An arginine flanked by two methionines, just beyond the end of a helix, marked the binding site on 3-hydroxyacyl-ACP dehydratase from Bacteroidota. The binder was a nanobody, numbered here sequentially along its chain. All structures and outcomes were computed, with each effect reflecting a model's assessment of the interface rather than a measurement.

Target sequence: MLLNDLYTIDKIIPRDTGNTILVEIRLNPDHDIFKGHFPGDPVLPGVCIIQILKEIVSRQMRMDLLIDKIISARFLSIIDPGADTVINFDLELESGTKDTHILCNASIYSGTKVFCRYKGTFKLLQK

Starting nanobody: DVQLVESGGGLVQAGGSLRVSCAASGRTSSLKTMGWFRQAPGKEREFVAAILLVNGNAYYADSVKGRFTISRDSAKNTVYLQMNSLKPEDTAVYYCAAARKWLFNLRALGKNVDYWGQGTQVTVSS

Predicted starting complex, target first:
């Protein structure tokens, strides 16, 4: 879990539709991951963006989720954790092709700078 | 196409208990959330409780928290509202509601209802 280690949640803004949410996170620019990725040139890995996305949905839905499919993940700009410390996750949930699957559309941005556009499915972890 | 049918309403004395049921029929596999609303005479319909069908996670209005319990029977697509410690102000028509959308918060069910039941009267006498 990256929450309260790599990042913290600053704001959660639910919307009237109920299937959309805006979440503002704050990155920890001193996190050890940035020493390895990359020394002297810290960049948030794309896989961390997807993991943070899953953690947000899992927390808000109170569900244990697995990444099922990544339909599209377009990484449009690099996230520098020092310059881009505060990041918005704008999420929309839809039904997947199976009743236990969640289709998630996401935009990850700061101001007008878009870092990532994501579309994929999560699967409910049965236990 | 989903139909919701409530049952179990009636007359009960204050302090008593009552259990209402909502049976869903038709294309019920599309439903993600079910819940209960109520409407007293001269008042607007208000949220009571909601449940996420897949795992049973529930959310309650403050006015009923601790007294009412929502539950589900996943085998029959039936949702129950157990109402304990009933008060005269709980008197209302109780409506079942269902939604096909995944909701980040269940209190938003009212703006996302796809199907309503016909309602069942609950009357709490003093």
């Amino acid at each position: 879990m990256l929450l309260n280690d790599l990042y913290t949640i600053d704001k959660i803004i639910p919307r009237d539709t109920g299937n959309t949410i805006l979440v503002e996170i704050r990155l920890n620019p001193d996190h050890d991951i940035f020493k390895g990725h990359f020394p002297g040139d810290p960049v948030l890995p794309g896989v961390c963006i997807i993991q943070i996305l899953k953690e947000i949905v899992s927390r808000q839905m109170r569900m244990d989720l697995l990444i099922d499919k990544i339909i599209s993940a377009r990484f449009l700009s690099i996230i520098d954790p020092g310059a881009d410390t505060v990041i918005n996750f704008d999420l929309e949930l839809e039904s997947g092709t199976k009743d236990t699957h969640i289709l998630c559309n996401a935009s990850i941005y700061s101001g007008t700078k878009v870092f990532c556009r994501y579309k994929g499915t999560f699967k409910l972890l049965q236990k | 196409d989903v139909q919701l049918v409530e049952s179990g309403g009636g007359l009960v004395q204050a302090g008593g208990s009552l259990r209402v049921s909502c049976a869903a029929s038709g294309r019920t596999s599309s439903l993600k959330t079910m819940g209960w609303f109520r409407q007293a005479p001269g008042k607007e319909r208000e949220f009571v409780a909601a449940i996420l069908l897949v795992n049973g996670n529930a959310y309650y209005a403050d006015s009923v928290k601790g007294r009412f319990t929502i539950s589900r029977d996943s085998a029959k697509n039936t949702v129950y509202l157990q109402m304990n410690s009933l008060k005269p102000e709980d008197t209302a028509v109780y409506y079942c509601a269902a939604a096909r959308k995944w909701l980040f918060n269940l209190r938003a069910l009212g703006k996302n209802v796809d199907y309503w039941g016909q309602g069942t009267q609950v009357t709490v006498s003093s």

Initially, the nanobody's CDR2 lay against the target's R62 and M63. In CDR3, W102 contacted target M61, M63, L93 and I102, while F104 sat among N19, T20, I21, Q60, M61, L91 and L93 and formed a backbone hydrogen bond with G18.

The first variant, L103F+F104Y, ranked far lower than the starting design. The original leucine had rested on target G18 and the phenylalanine in a largely nonpolar pocket, but the variant could not be placed reliably. Either added bulk or a buried hydroxyl may have been responsible.

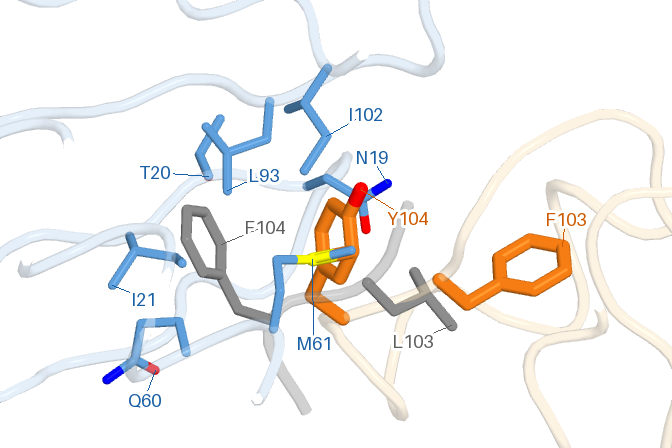
L103F+F104Y near target I21, M61 and L93, with old side chains in gray, new ones in orange and target residues in blue. The close-ups each come from a single predicted structure, whose polar contacts are dashed; the text follows the consensus of the predictions, so the two can differ.

L52R, in CDR2, was predicted to boost binding greatly. Leucine had reached only target M63, whereas arginine also lay against M61 and hydrogen-bonded to its backbone. A long side chain with a donor at its tip appeared to suit this helix end, where carbonyls are often exposed. Although binder K101 lost contact with target N19, this variant became the current lead.

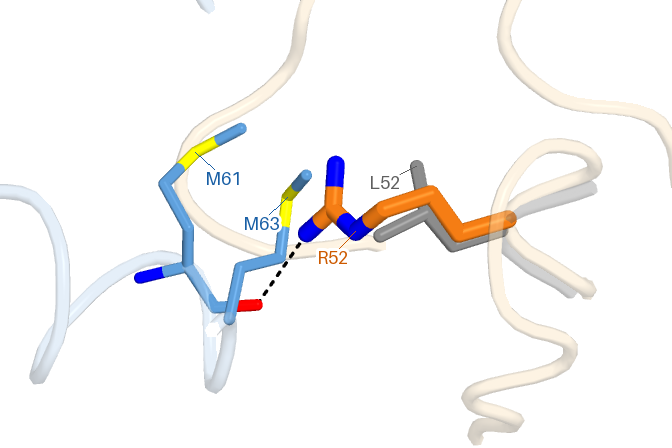
L52R beside target M61 and M63.

With N55S+F104M+A108I, predicted binding was weaker. Serine gained contact with target R62 and isoleucine with D16 and N19, but methionine lost the ring's contacts with T20 and M61 and the hydrogen bond to G18. Binder W102 also left target L93 and H101. New contacts, including a salt bridge from binder K32 to target D99, apparently failed to offset the disturbed core.

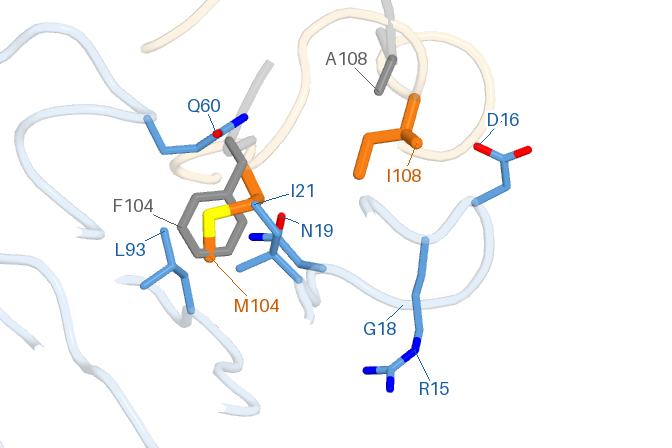
F104M and A108I with target D16, N19, I21 and L93.

M34S+N105H ranked higher, and both mutations were carried forward. Position 34 in CDR1 had no persistent target contact before or after, and position 105 only grazed target G18 as either residue. The contacts therefore did not explain the gain.

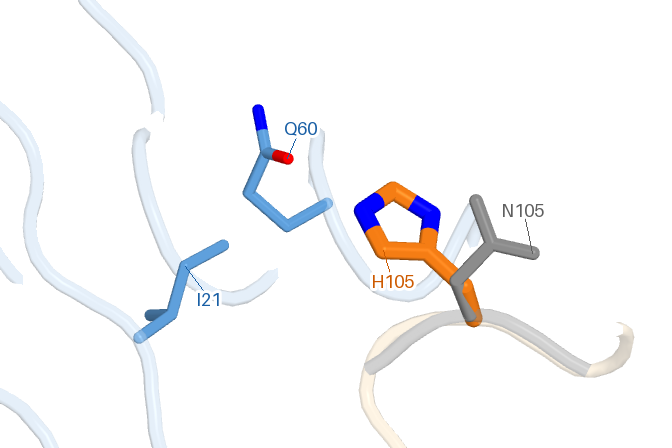
N105H near target I21 and Q60.

N57H+Y59L+N112S was expected to reduce affinity relative to this new lead. Histidine lay against target R62 without the backbone hydrogen bond that asparagine had made. Positions 59 and 112 lost their faint contacts with target R62 and with T17 and G18, respectively. No single loss could be held responsible.

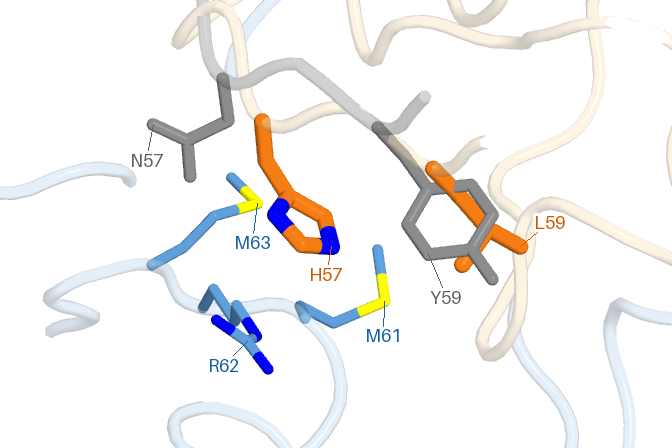
N57H and Y59L near target M61, R62 and M63.

Predicted binding was much weaker for N55D+F104L. Leucine preserved the hydrogen bond to target G18 but no longer reached V57, Q60 or M61, suggesting that it underfilled the helical side of the pocket. Aspartate only brushed target M63. Binder R52 gained a hydrogen bond to the target's R62 backbone as N57 lost one, and ceased to lie against M61.

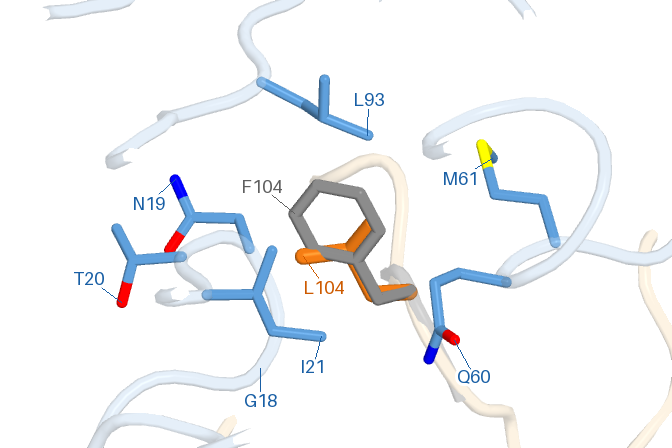
F104L among target I21, Q60, M61 and L93.

R52A+Y59L+F104M also ranked far lower. Alanine gave up the hydrogen bond to target M61 and scarcely reached M63, leucine lost a marginal contact with R62, and methionine dropped T20, V57, Q60 and M61. Both CDR2 and CDR3 had thus loosened their hold on target M61, a plausible source of the decline.

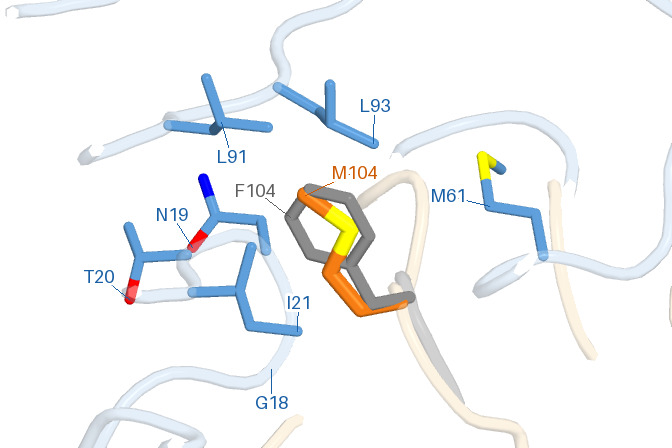
F104M with target I21, M61, L91 and L93.

K101A+L106D was predicted to diminish binding sharply. In the current lead, the lysine rested on target N19 and the leucine lightly touched R62. The variant yielded no dependable bound structure, so the cause remained uncertain, although the shift toward negative charge or an altered CDR3 shape could have contributed.

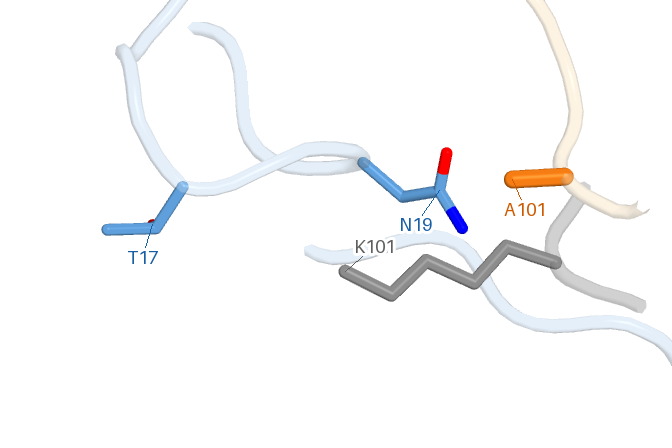
K101A beside target T17 and N19.

F104Y+N112Y ranked far below the current lead and likewise could not be positioned with confidence. Binder N112 had only skimmed target T17 and G18, whereas F104 had been extensively enclosed. Suspicion therefore fell mainly on the hydroxyl at 104, which would have found few polar partners among the pocket's leucines.

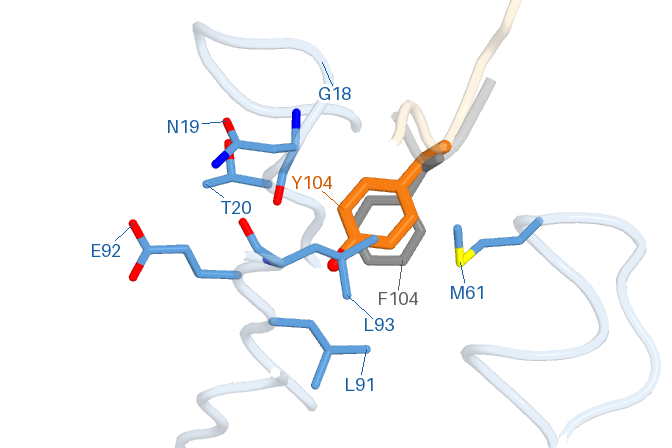
F104Y, laid onto the earlier design's pose, with target M61, L91 and L93.

Y59D left predicted binding essentially unchanged and was not retained. Tyrosine had been marginally in touch with target R62, and aspartate made no lasting contact despite its complementary charge. Elsewhere, binder K111 gained a salt bridge to target D16, while binder S29 lost its hydrogen bond to D99. Position 59 appeared to contribute little.

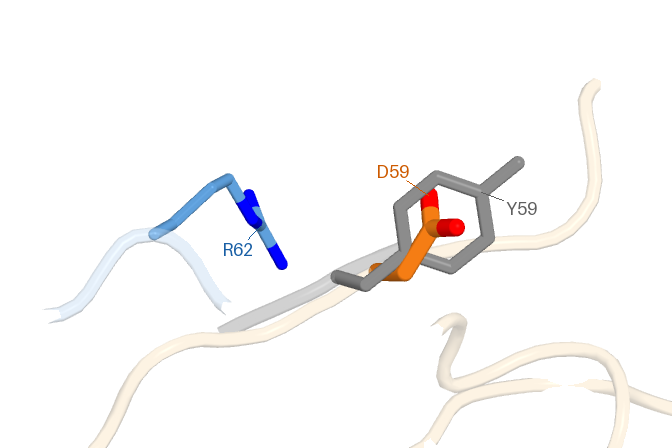
Y59D near target R62.

R52W was expected to reduce affinity. Like arginine, tryptophan contacted target M61 and M63 and hydrogen-bonded to the M61 backbone, so the contacts alone did not account for the difference. Arginine's flexibility or positive charge may have suited the helix end better than a rigid, neutral indole.

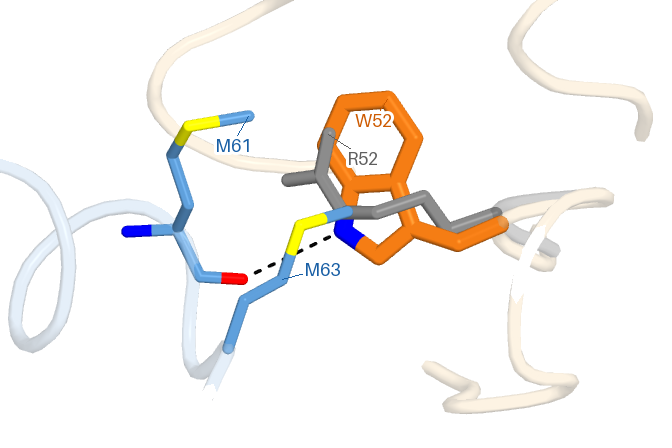
R52W against target M61 and M63.

For K32T+F104Y+H105S, predicted binding was far weaker. Positions 32 and 105 had little target contact before or after. Tyrosine kept the hydrogen bond to target G18, but of the pocket residues it retained only I21 and Q60, losing M61, L91 and L93 among others. This was consistent with a hydroxyl that kept the ring from seating, although F104Y was never tested alone.

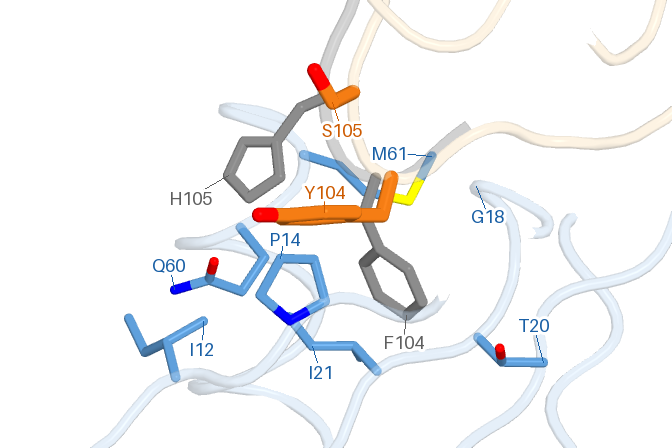
F104Y and H105S with target G18, I21, Q60 and M61.

S29D+N57V+V113A was predicted to boost binding and became the current lead. Valine lay against target R62 in place of asparagine's backbone hydrogen bond, aspartate lost serine's hydrogen bond to target D99, and position 113 stayed clear of the target. Binder N112 gained a hydrogen bond to the target's G18 backbone. The benefit could not be assigned to one mutation, but neither lost bond was evidently essential.

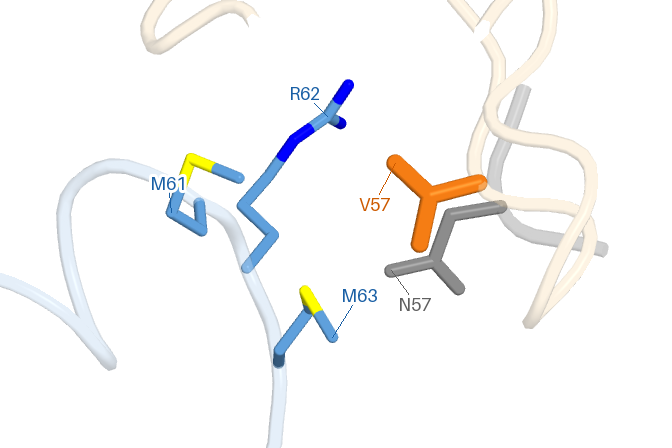
N57V beside target M61, R62 and M63.

R52L+A108S ranked far lower than that lead. Restoring leucine left only the contact with target M63, and binder N55 lost its hydrogen bond to the target's R62 backbone. Serine, like alanine, merely grazed target G18. The result mirrored L52R and pointed again to the value of reaching M61.

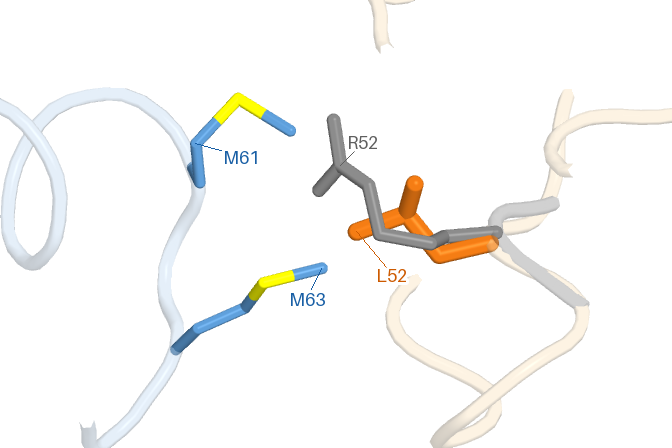
R52L with target M61 and M63.

N55P+L103P was expected to reduce affinity substantially. Proline at 55 contacted target M63 and L124 but could not donate asparagine's hydrogen bond to R62. Proline at 103 loosened the contact with target G18, and neighbouring binder F104 lost M61. Either proline may have distorted its loop.

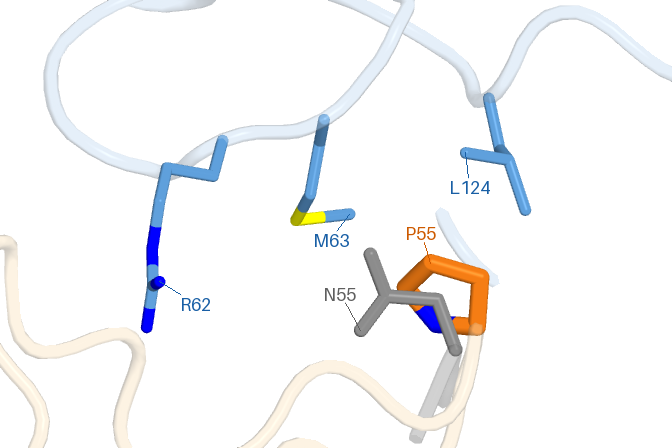
N55P near target R62, M63 and L124.

The best design overall therefore carried S29D+M34S+L52R+N57V+N105H+V113A. It ranked far higher than the starting nanobody, and its interface was predicted with confidence.

Final nanobody: DVQLVESGGGLVQAGGSLRVSCAASGRTDSLKTSGWFRQAPGKEREFVAAIRLVNGVAYYADSVKGRFTISRDSAKNTVYLQMNSLKPEDTAVYYCAAARKWLFHLRALGKNADYWGQGTQVTVSS

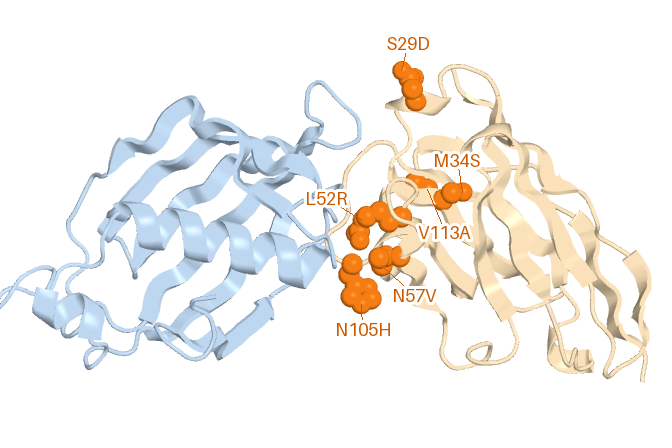
The final complex, with the target in pale blue, the binder in pale orange and side chains that differ from the start as orange spheres.

For this target, the predictions favored an interface carried by binder positions 52, 102 and 104. Position 52 was best served by arginine, which spanned target M61 and M63 and donated a hydrogen bond to the M61 backbone. Position 104 called for phenylalanine, a nonpolar ring bridging target I21, M61, L91 and L93 while its backbone paired with G18. W102 covered the adjoining hydrophobic surface, although it was never varied. Around this core, the favored design placed N55 and V57 against target R62, K101 on N19 and L103 on G18, while position 59 tolerated aspartate. The predictions argued against short side chains or tryptophan at 52 and, on the evidence of combined mutations only, against tyrosine, leucine or methionine at 104, proline at 55 or 103, and K101A together with L106D.